# Designing a minibinder for glucosamine 6-phosphate N-acetyltransferase

The target is glucosamine 6-phosphate N-acetyltransferase from Eutetramitia.

Target sequence: MKREETTIERRLTQLKTHLIGFDNDHVEINSTSNTDPNSIVFNARPIENDDFDKGYLQLLSQLTSVGDISKEAFTHRLSKMDNDVYRIVVIEDPTSKKIVAAATVFVELKFVHNCGKVGHIEDVVVDSSVRGQYLGVKVIEACKQFAKEKGCYKTILDCSERNVSFYERCGFKKKELQMRFDHE

Starting binder: MKKTELEKFKEEIKYLFERAEEVAKEPYSRETMLKVIKKAEKVFEKYKEKLKEPEYVKEFDKLLKVREKKYGESLKKGEKRLDELLKKLK

Predicted structure:
């Protein structure tokens, strides 16, 4: 009994290890490979106030805690995000009319690099139920384009180890470690 | 011809691999991968008695060996990631 359970448990652990350890670094990204005329087209665009009603905050909650935010608070917070500094990019599913991917980029002003600018990407999330559409690539490319248009000399982000392979496919390279201090 | 119970088991294992591959195509949360892990646990519970039979064990081990040969580097990453997942759940 115990030996059989231990052997089954070991095999379950082997299976879990294989499942969680798979990377997508062997998958080609090909922007021209999807020419199916019946395929749904997903386009990145700037966030709008009405995206509150399309589930943007619910999507964001797949990434981390969001809390109960009223539409008034959402709209007010967006009004504080200067369009020359911030861009929240969203993808609306044309079928469901729900937001299924998002990312934020903001511009940091610096003195280094001759009063240079650095783009920072945050809050990257793709709906877990939408498969194989390369939505993450689309929102990241939109963020990089915004940073480029604003004159940033680089764009940086932080990610969990499990997502490093994805960002490498988007052209990022590992550089430094995040250090974090929690204020509560 | 009806599929055997062993063929159904093998299909469930292959489906788990397909699901993990789909998850890895996009940036994903720990919770998204945890759902796949929980499904693997349910499959093993469903087939608990069959996994005492040599034929089921042999076929399972064959499926894993094919994966190990093709994706051995991912196995090392999986050990680290699984350990970190378990620490977070403490």
């Amino acid at each position: 009994m115990k030996r059989e359970e231990t052997t089954i448990e070991r095999r379950l652990t082997q299976l879990k290890t294989h499942l969680i350890g798979f990377d997508n670094d062997h998958v080609e990204i090909n922007s021209t490979s999807n020419t199916d005329p019946n395929s749904i087209v997903f386009n990145a665009r700037p966030i709008e106030n009405d995206d509150f009603d399309k589930g943007y905050l619910q999507l964001l909650s797949q990434l981390t805690s969001v809390g109960d935010i009223s539409k008034e608070a959402f709209t007010h917070r967006l009004s504080k995000m200067d369009n020359d500094v911030y861009r929240i990019v969203v993808i609306e599913d044309p079928t469901s009319k729900k937001i299924v991917a998002a990312a934020t980029v903001f511009v940091e002003l610096k003195f280094v690099h001759n009063c240079g600018k650095v783009g920072h990407i945050e809050d990257v999330v793709v709906d877990s139920s939408v498969r194989g559409q390369y939505l993450g690539v689309k929102v990241i490319e939109a963020c990089k384009q915004f940073a480029k248009e604003k004159g940033c000399y680089k764009t940086i982000l932080d990610c969990s180890e499990r997502n490093v392979s994805f960002y490498e496919r988007c052209g990022f390279k590992k550089k430094e470690l995040q250090m974090r201090f929690d204020h509560e | 011809m009806k599929k055997t119970e062993l063929e159904k088991f093998k299909e469930e294992i292959k489906y788990l691999f397909e699901r993990a591959e789909e998850v890895a195509k996009e940036p994903y949360s720990r919770e998204t991968m945890l759902k796949v892990i929980k499904k693997a646990e349910k499959v093993f519970e469903k087939y608990k008695e069959k996994l005492k039979e040599p034929e089921y064990v042999k076929e399972f081990d064959k499926l894993l060996k094919v994966r190990e040969k093709k994706y051995g580097e991912s196995l090392k990453k999986g050990e680290k990631r699984l350990d970190e997942l378990l620490k977070k759940l403490k």

Every structure and binding outcome described here is computed rather than measured.

## Round 1: E26D

Problem: The binder's loop residue Glu26 rests against target Val126 and Tyr134 and hydrogen-bonds to the backbone of Tyr134, Leu135 and Gly136. What happens when E26D shortens it but keeps the charge?

Solution: Predicted binding is much weaker, with no reliable placement on the target. Aspartate probably cannot reach the same backbone groups. The starting design remains the current lead.

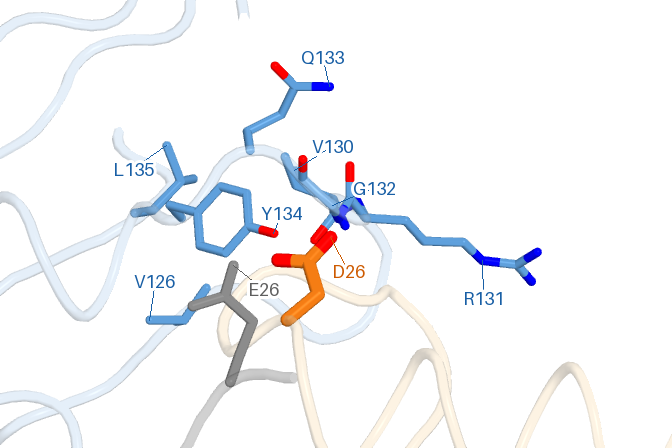
E26D overlaid on the earlier pose, with the old side chain gray, the new one orange, and target residues including Val126, Tyr134 and Leu135 blue. Throughout, dashed lines are the polar contacts of just the one model drawn; the discussion ignores those that don't recur across predictions.

## Round 2: Y28H

Problem: In the same binder loop, Tyr28 leans on target Arg162, while its backbone hydrogen-bonds to Arg162 and Asn163. How does the smaller ring of Y28H fare?

Solution: Predicted binding is about the same, and the change is not kept. Histidine preserves those contacts and adds a hydrogen bond to Asn163, though binder Arg81 loses its salt bridge to target Glu161. Either ring seems adequate.

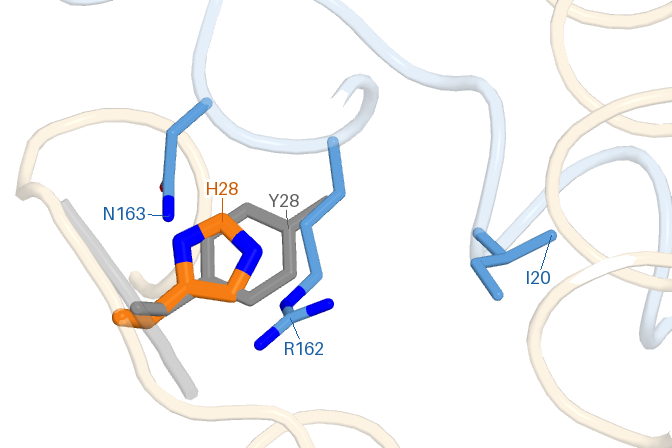
Y28H beside target Ile20, Arg162 and Asn163.

## Round 3: L82W

Problem: Leu82, in the binder's fourth helix, touches target Lys16. What does the bulkier L82W do?

Solution: The change is computed to be unfavorable. Tryptophan spreads across target Thr13, Lys16, Thr17 and Ile20, but binder Glu22 and Thr32 lose touch with target Arg131 and Ser128, respectively. The added bulk may disturb the fit elsewhere.

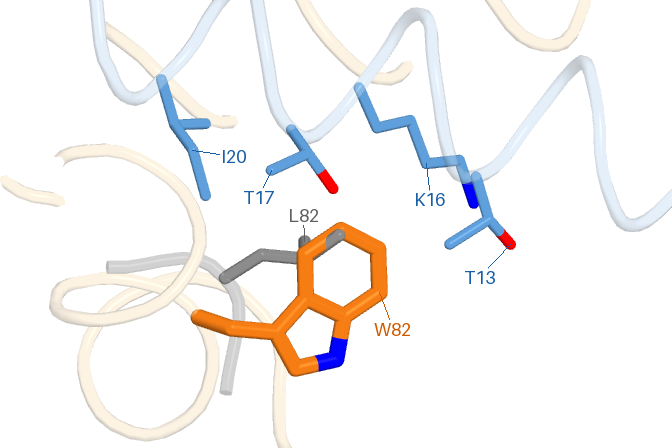
L82W with target Thr13, Lys16, Thr17 and Ile20.

## Round 4: D61R

Problem: Asp61, in the binder's third helix, forms a salt bridge with target Arg11. What follows when D61R reverses its charge?

Solution: The variant is a poorer predicted binder. The new arginine sits close to Arg11, so repulsion probably replaces attraction.

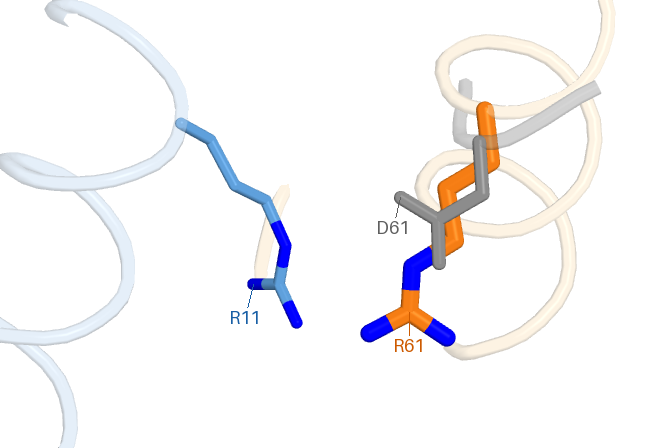
D61R next to target Arg11.

## Round 5: E21G

Problem: Glu21, in the binder's first helix, lies against target Phe22. What is the effect of removing its side chain with E21G?

Solution: This is predicted to weaken binding greatly, and no dependable complex emerges. Glycine offers the aromatic ring little surface and may also loosen the helix.

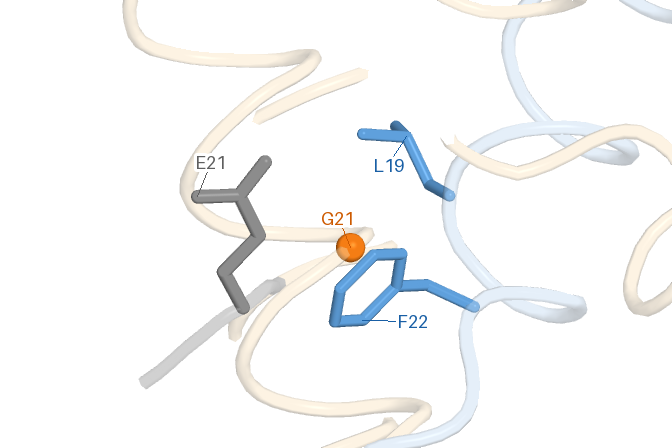
E21G overlaid on the earlier pose, near target Leu19 and Phe22.

## Round 6: E21V and E41Q

Problem: E21V puts a branched side chain at that same contact with target Phe22. E41Q neutralizes a residue in the binder's second helix that forms a salt bridge with target Lys16. How does the pair perform?

Solution: Predicted binding is far weaker, and the binder's position is uncertain. Valine's poor fit to helices or the missing charge could be responsible.

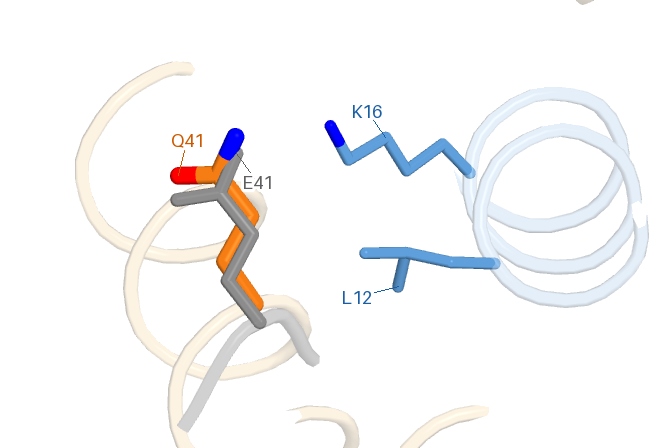
E41Q overlaid on the earlier pose, near target Leu12 and Lys16.

## Round 7: R19W and E79N

Problem: Arg19, in the binder's first helix, presses against the similarly charged target Arg131. Glu79, in its fourth helix, only grazes target Thr17. What do R19W and E79N do together?

Solution: They are predicted to improve binding, and both enter the current lead. Trp19 lies against Arg131, Asn79 hydrogen-bonds to Thr17, and binder Glu22 gains a backbone hydrogen bond with target Gly132. Replacing repulsion with an aromatic face plausibly helps, as may the new bonds, but neither change is tested alone.

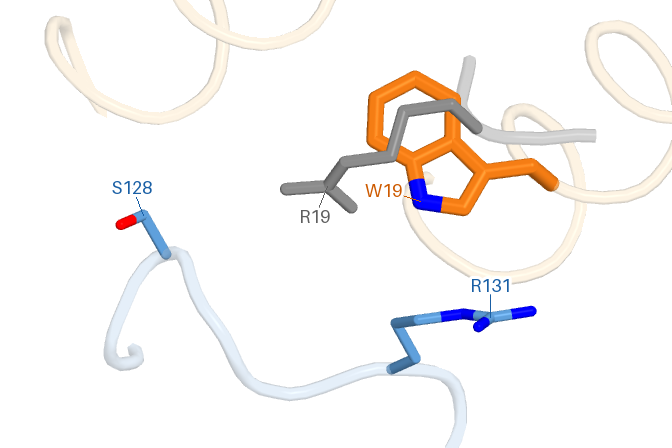
R19W beside target Ser128 and Arg131.

## Round 8: E22S and K48R

Problem: Binder Glu22, in the first helix, now bonds backbone to backbone with target Gly132. Binder Lys48, in the second, brushes target Ile8. What comes of E22S with K48R?

Solution: The result is a much poorer predicted binder without a settled pose. Serine could make the same backbone bond, so the contacts offer no clear explanation, though it favors helices less than glutamate does.

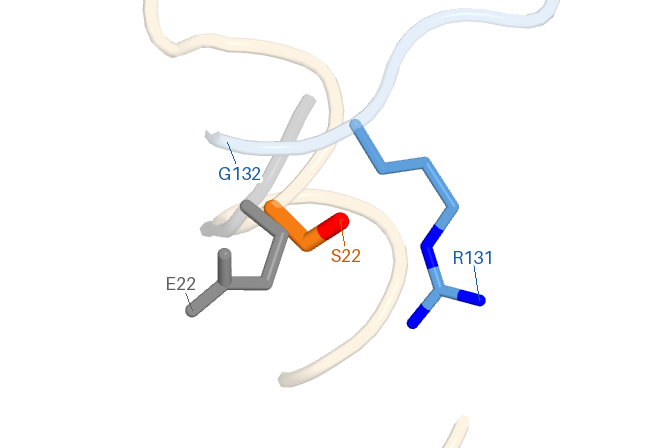
E22S overlaid on the earlier pose, near target Arg131 and Gly132.

## Round 9: E22K and A24I

Problem: In the binder's first helix, Glu22 and Ala24 use their backbones to bond with target Gly132 and Arg169, respectively. How do the charge reversal E22K and the enlargement A24I fare?

Solution: The pair is computed to be highly unfavorable, leaving no trustworthy arrangement. Lysine may repel target Arg131, or isoleucine may crowd a space suited to alanine.

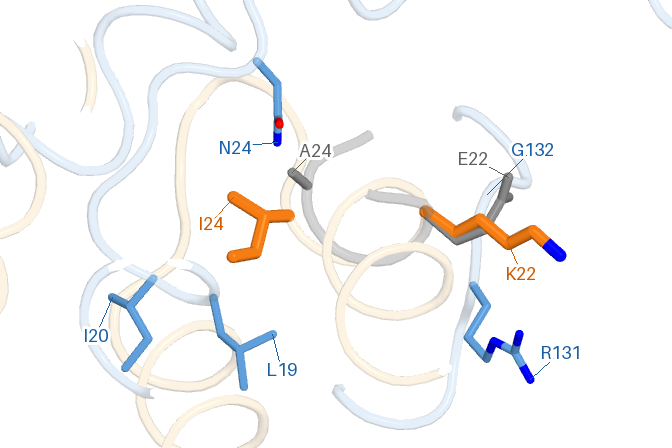
A24I and E22K overlaid on the earlier pose, with target residues including Leu19, Asn24 and Arg131.

## Round 10: S74R

Problem: Ser74, in the binder's fourth helix, touches target Asp23 and hydrogen-bonds to its backbone. What does S74R do beside this acidic loop?

Solution: It is predicted to impair binding. Arginine keeps the hydrogen bond, reaches target Phe22 and forms a salt bridge with Asp25, while binder Tyr71 loses contact with target His26. The contacts do not readily explain the result, though an exposed salt bridge may not repay the cost of immobilizing arginine.

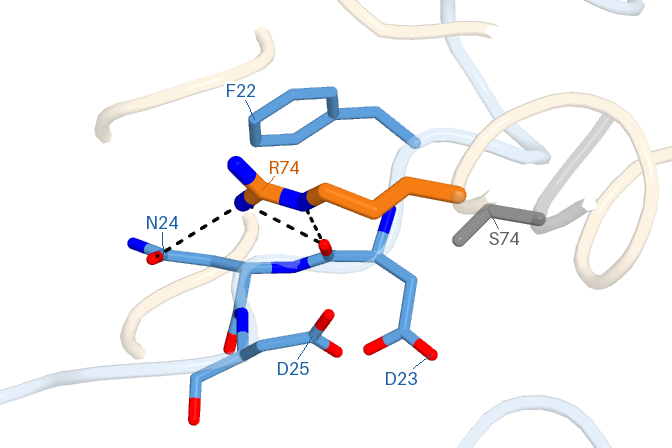
S74R with target Phe22, Asp23, Asn24 and Asp25.

## Round 11: M33E

Problem: Met33, in the binder's second helix, nestles against target Ile20 and Arg162. How does the negative charge of M33E suit these neighbors?

Solution: Predicted binding is much weaker, with no convincing pose. Burying a charge against Ile20 probably costs more than any attraction to Arg162 returns.

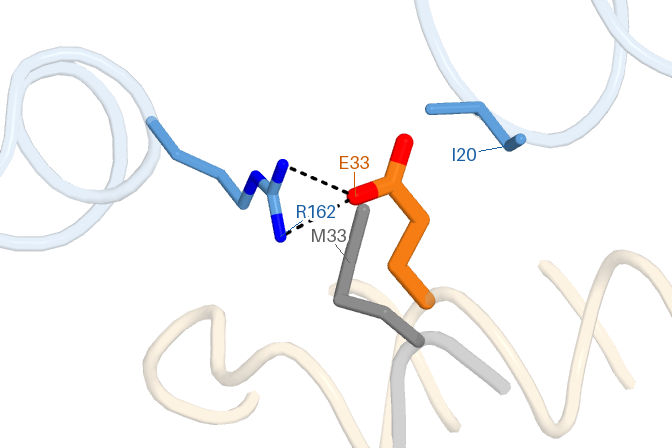
M33E near target Ile20 and Arg162.

## Round 12: L85F

Problem: Leu85, in the binder's fourth helix, also contacts target Ile20. What happens when L85F introduces an aromatic ring?

Solution: Predicted binding is stronger, and L85F joins R19W and E79N in the current lead. Phe85 itself makes no consistent target contact. Elsewhere, binder Ala24 and Asp61 settle against target Phe22 and Arg11, respectively, and binder Arg81 hydrogen-bonds to the backbone of Ile20. The benefit may be indirect, through packing within the binder.

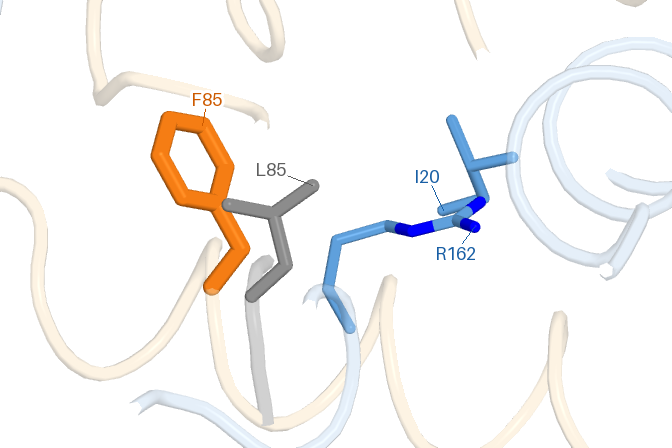
L85F with target Ile20 and Arg162.

## Round 13: Y15F

Problem: Tyr15, in the binder's first helix, hydrogen-bonds to target Arg131. What follows when Y15F removes its hydroxyl?

Solution: The change is predicted to impair binding severely, and the binder cannot be placed with confidence. Phenylalanine cannot make that bond, which suggests the hydroxyl helps secure Arg131.

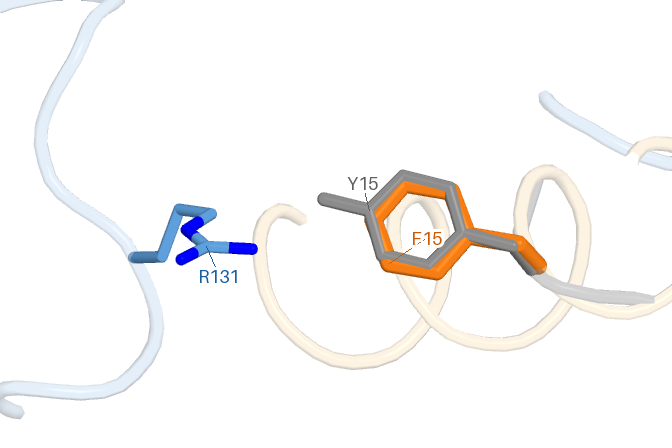
Y15F overlaid on the earlier pose, near target Arg131.

## Round 14: E22G and K25Q

Problem: Binder Glu22 bonds to the backbone of target Gly132. One turn along, Lys25 touches target Gly132 and Tyr134, and its backbone bonds to Arg169. What do E22G and K25Q produce?

Solution: They give a far poorer predicted binder. Gly22 merely skims target Arg131, and Gln25 contacts target Val27 in place of its former partners. The end of the first helix seems to lose its hold, through either change or both.

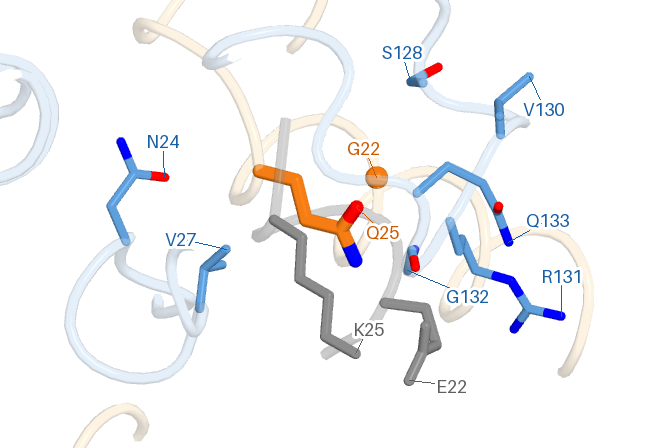
K25Q and E22G with target residues including Val27, Arg131 and Gly132.

## Round 15: Y28K and G78E

Problem: Binder Tyr28 rests on target Arg162 and bonds through its backbone to Asn163. Gly78, in the binder's fourth helix, lightly touches target Thr17, Ile20 and Gly21. How do Y28K and G78E fare?

Solution: Together they are computed to be strongly unfavorable, and the pose is unresolved. Lysine may repel Arg162 where tyrosine and histidine sit comfortably, or glutamate may not fit in glycine's space.

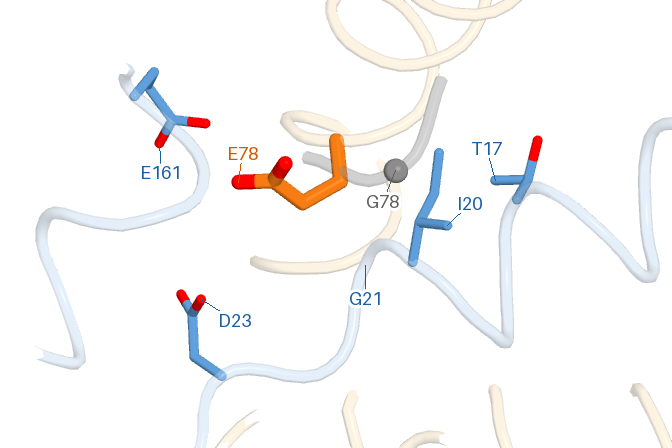
G78E overlaid on the earlier pose, with target residues including Thr17, Ile20 and Gly21.

## Round 16: R30N

Problem: Arg30, early in the binder's second helix, hydrogen-bonds to the backbone of target Ser61 and pairs backbone to backbone with Gln62. What is the effect of R30N?

Solution: Predicted binding is far weaker. Asn30 makes only glancing contact with target Gln62 and Leu63, and both bonds disappear. Asparagine is probably too short to reach Ser61.

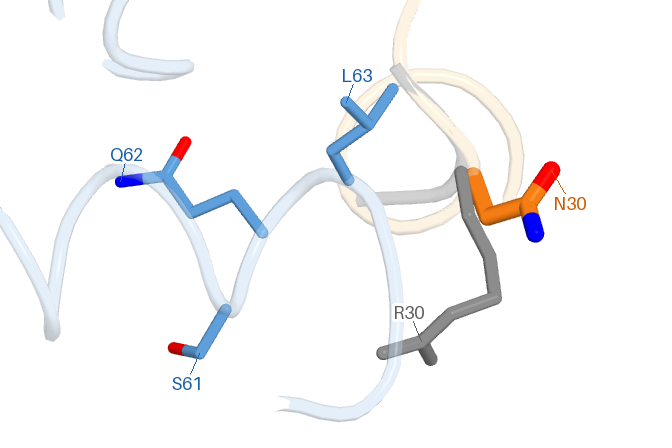
R30N beside target Ser61, Gln62 and Leu63.

## Round 17: E22S and Y71L

Problem: Binder Glu22 has its backbone bond to target Gly132, and Tyr71, in the loop before the binder's fourth helix, lies against target Phe22. What happens with E22S and Y71L?

Solution: The pair is predicted to weaken binding sharply. The binder shifts, with Leu71 touching target His18 and Phe22 and Ser22 scarcely reaching Arg131 and Gly132. Binder Tyr15 and Trp19 both lose Arg131, which may explain the decline, though neither change can be singled out.

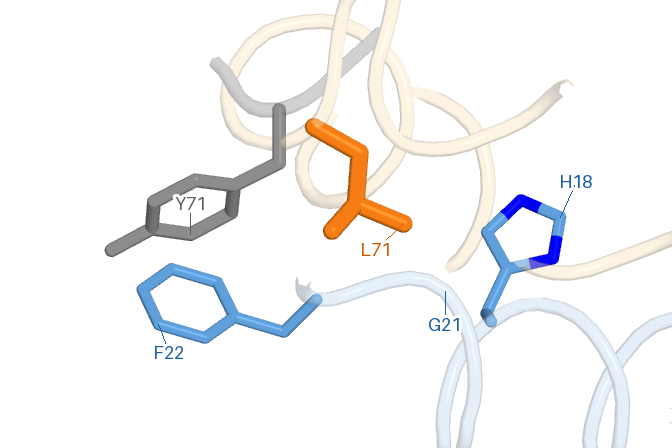
Y71L near target His18, Gly21 and Phe22, with the old binder overlaid on the new pose.

## Round 18: Y71S

Problem: What does Y71S do alone, putting a small polar side chain where the binder's ring meets target Phe22?

Solution: The variant is a much poorer predicted binder. Ser71 has no lasting target contact, and binder Leu16, Glu22 and Ala24 lose contacts with target Leu19, Gly132 and Phe22, respectively. The ring may help seat the first helix as well.

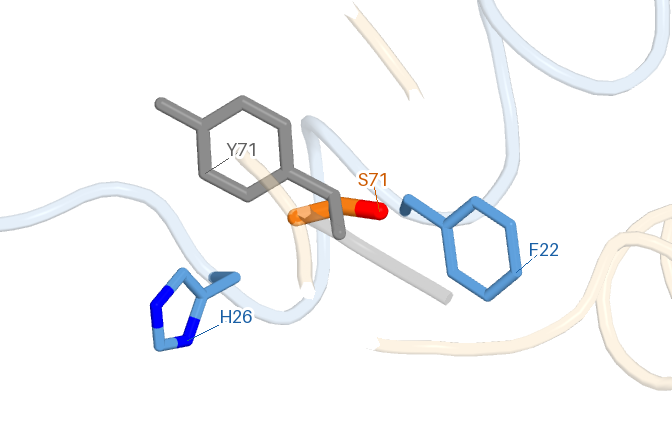
Y71S with target Phe22 and His26.

## What the predictions favor

The best design comes from round 12 and carries R19W, E79N and L85F. It is a far better predicted binder than the start, with a confidently modelled interface.

Final binder: MKKTELEKFKEEIKYLFEWAEEVAKEPYSRETMLKVIKKAEKVFEKYKEKLKEPEYVKEFDKLLKVREKKYGESLKKGNKRLDEFLKKLK

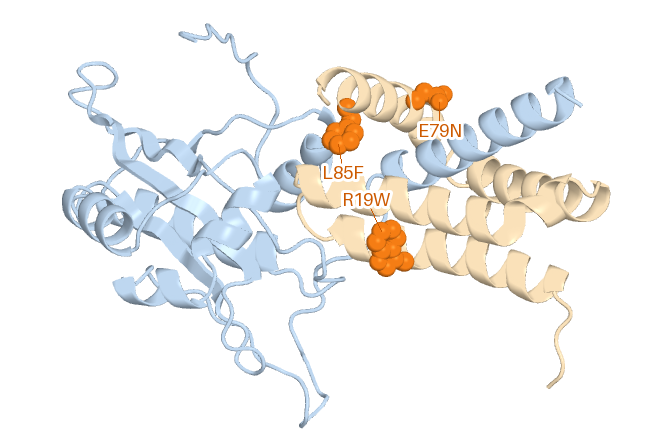
The final complex, with the target pale blue, the binder pale orange, and side chains that differ from the start as orange spheres.

Along the target helix from Ile8 to Gly21, the modelled interface rests on nonpolar binder residues such as Phe17, Met33, Val36, Phe44 and Phe60. Binder Asp61 and Glu41 pair with target Arg11 and Lys16. The predictions favor methionine over glutamate at binder position 33, an acid at 61, and leucine over tryptophan at 82. Around target Phe22, they favor keeping binder Glu21 and the ring of Tyr71.

At the target stretch from Arg131 to Gly136, they favor the full reach of binder Glu26 and the hydroxyl of Tyr15. Elsewhere on the binder, the long Arg30 is preferred, position 28 accepts tyrosine or histidine, and Phe85 appears to help indirectly. Trp19 and Asn79 are supported only as a pair. Glu22 looks worth keeping, although every replacement comes with a second change.

The predictions argue against placing like charges together, burying a charge on nonpolar surface, or shortening side chains that reach the target's backbone. Extra contacts from a larger residue do not by themselves mean stronger predicted binding.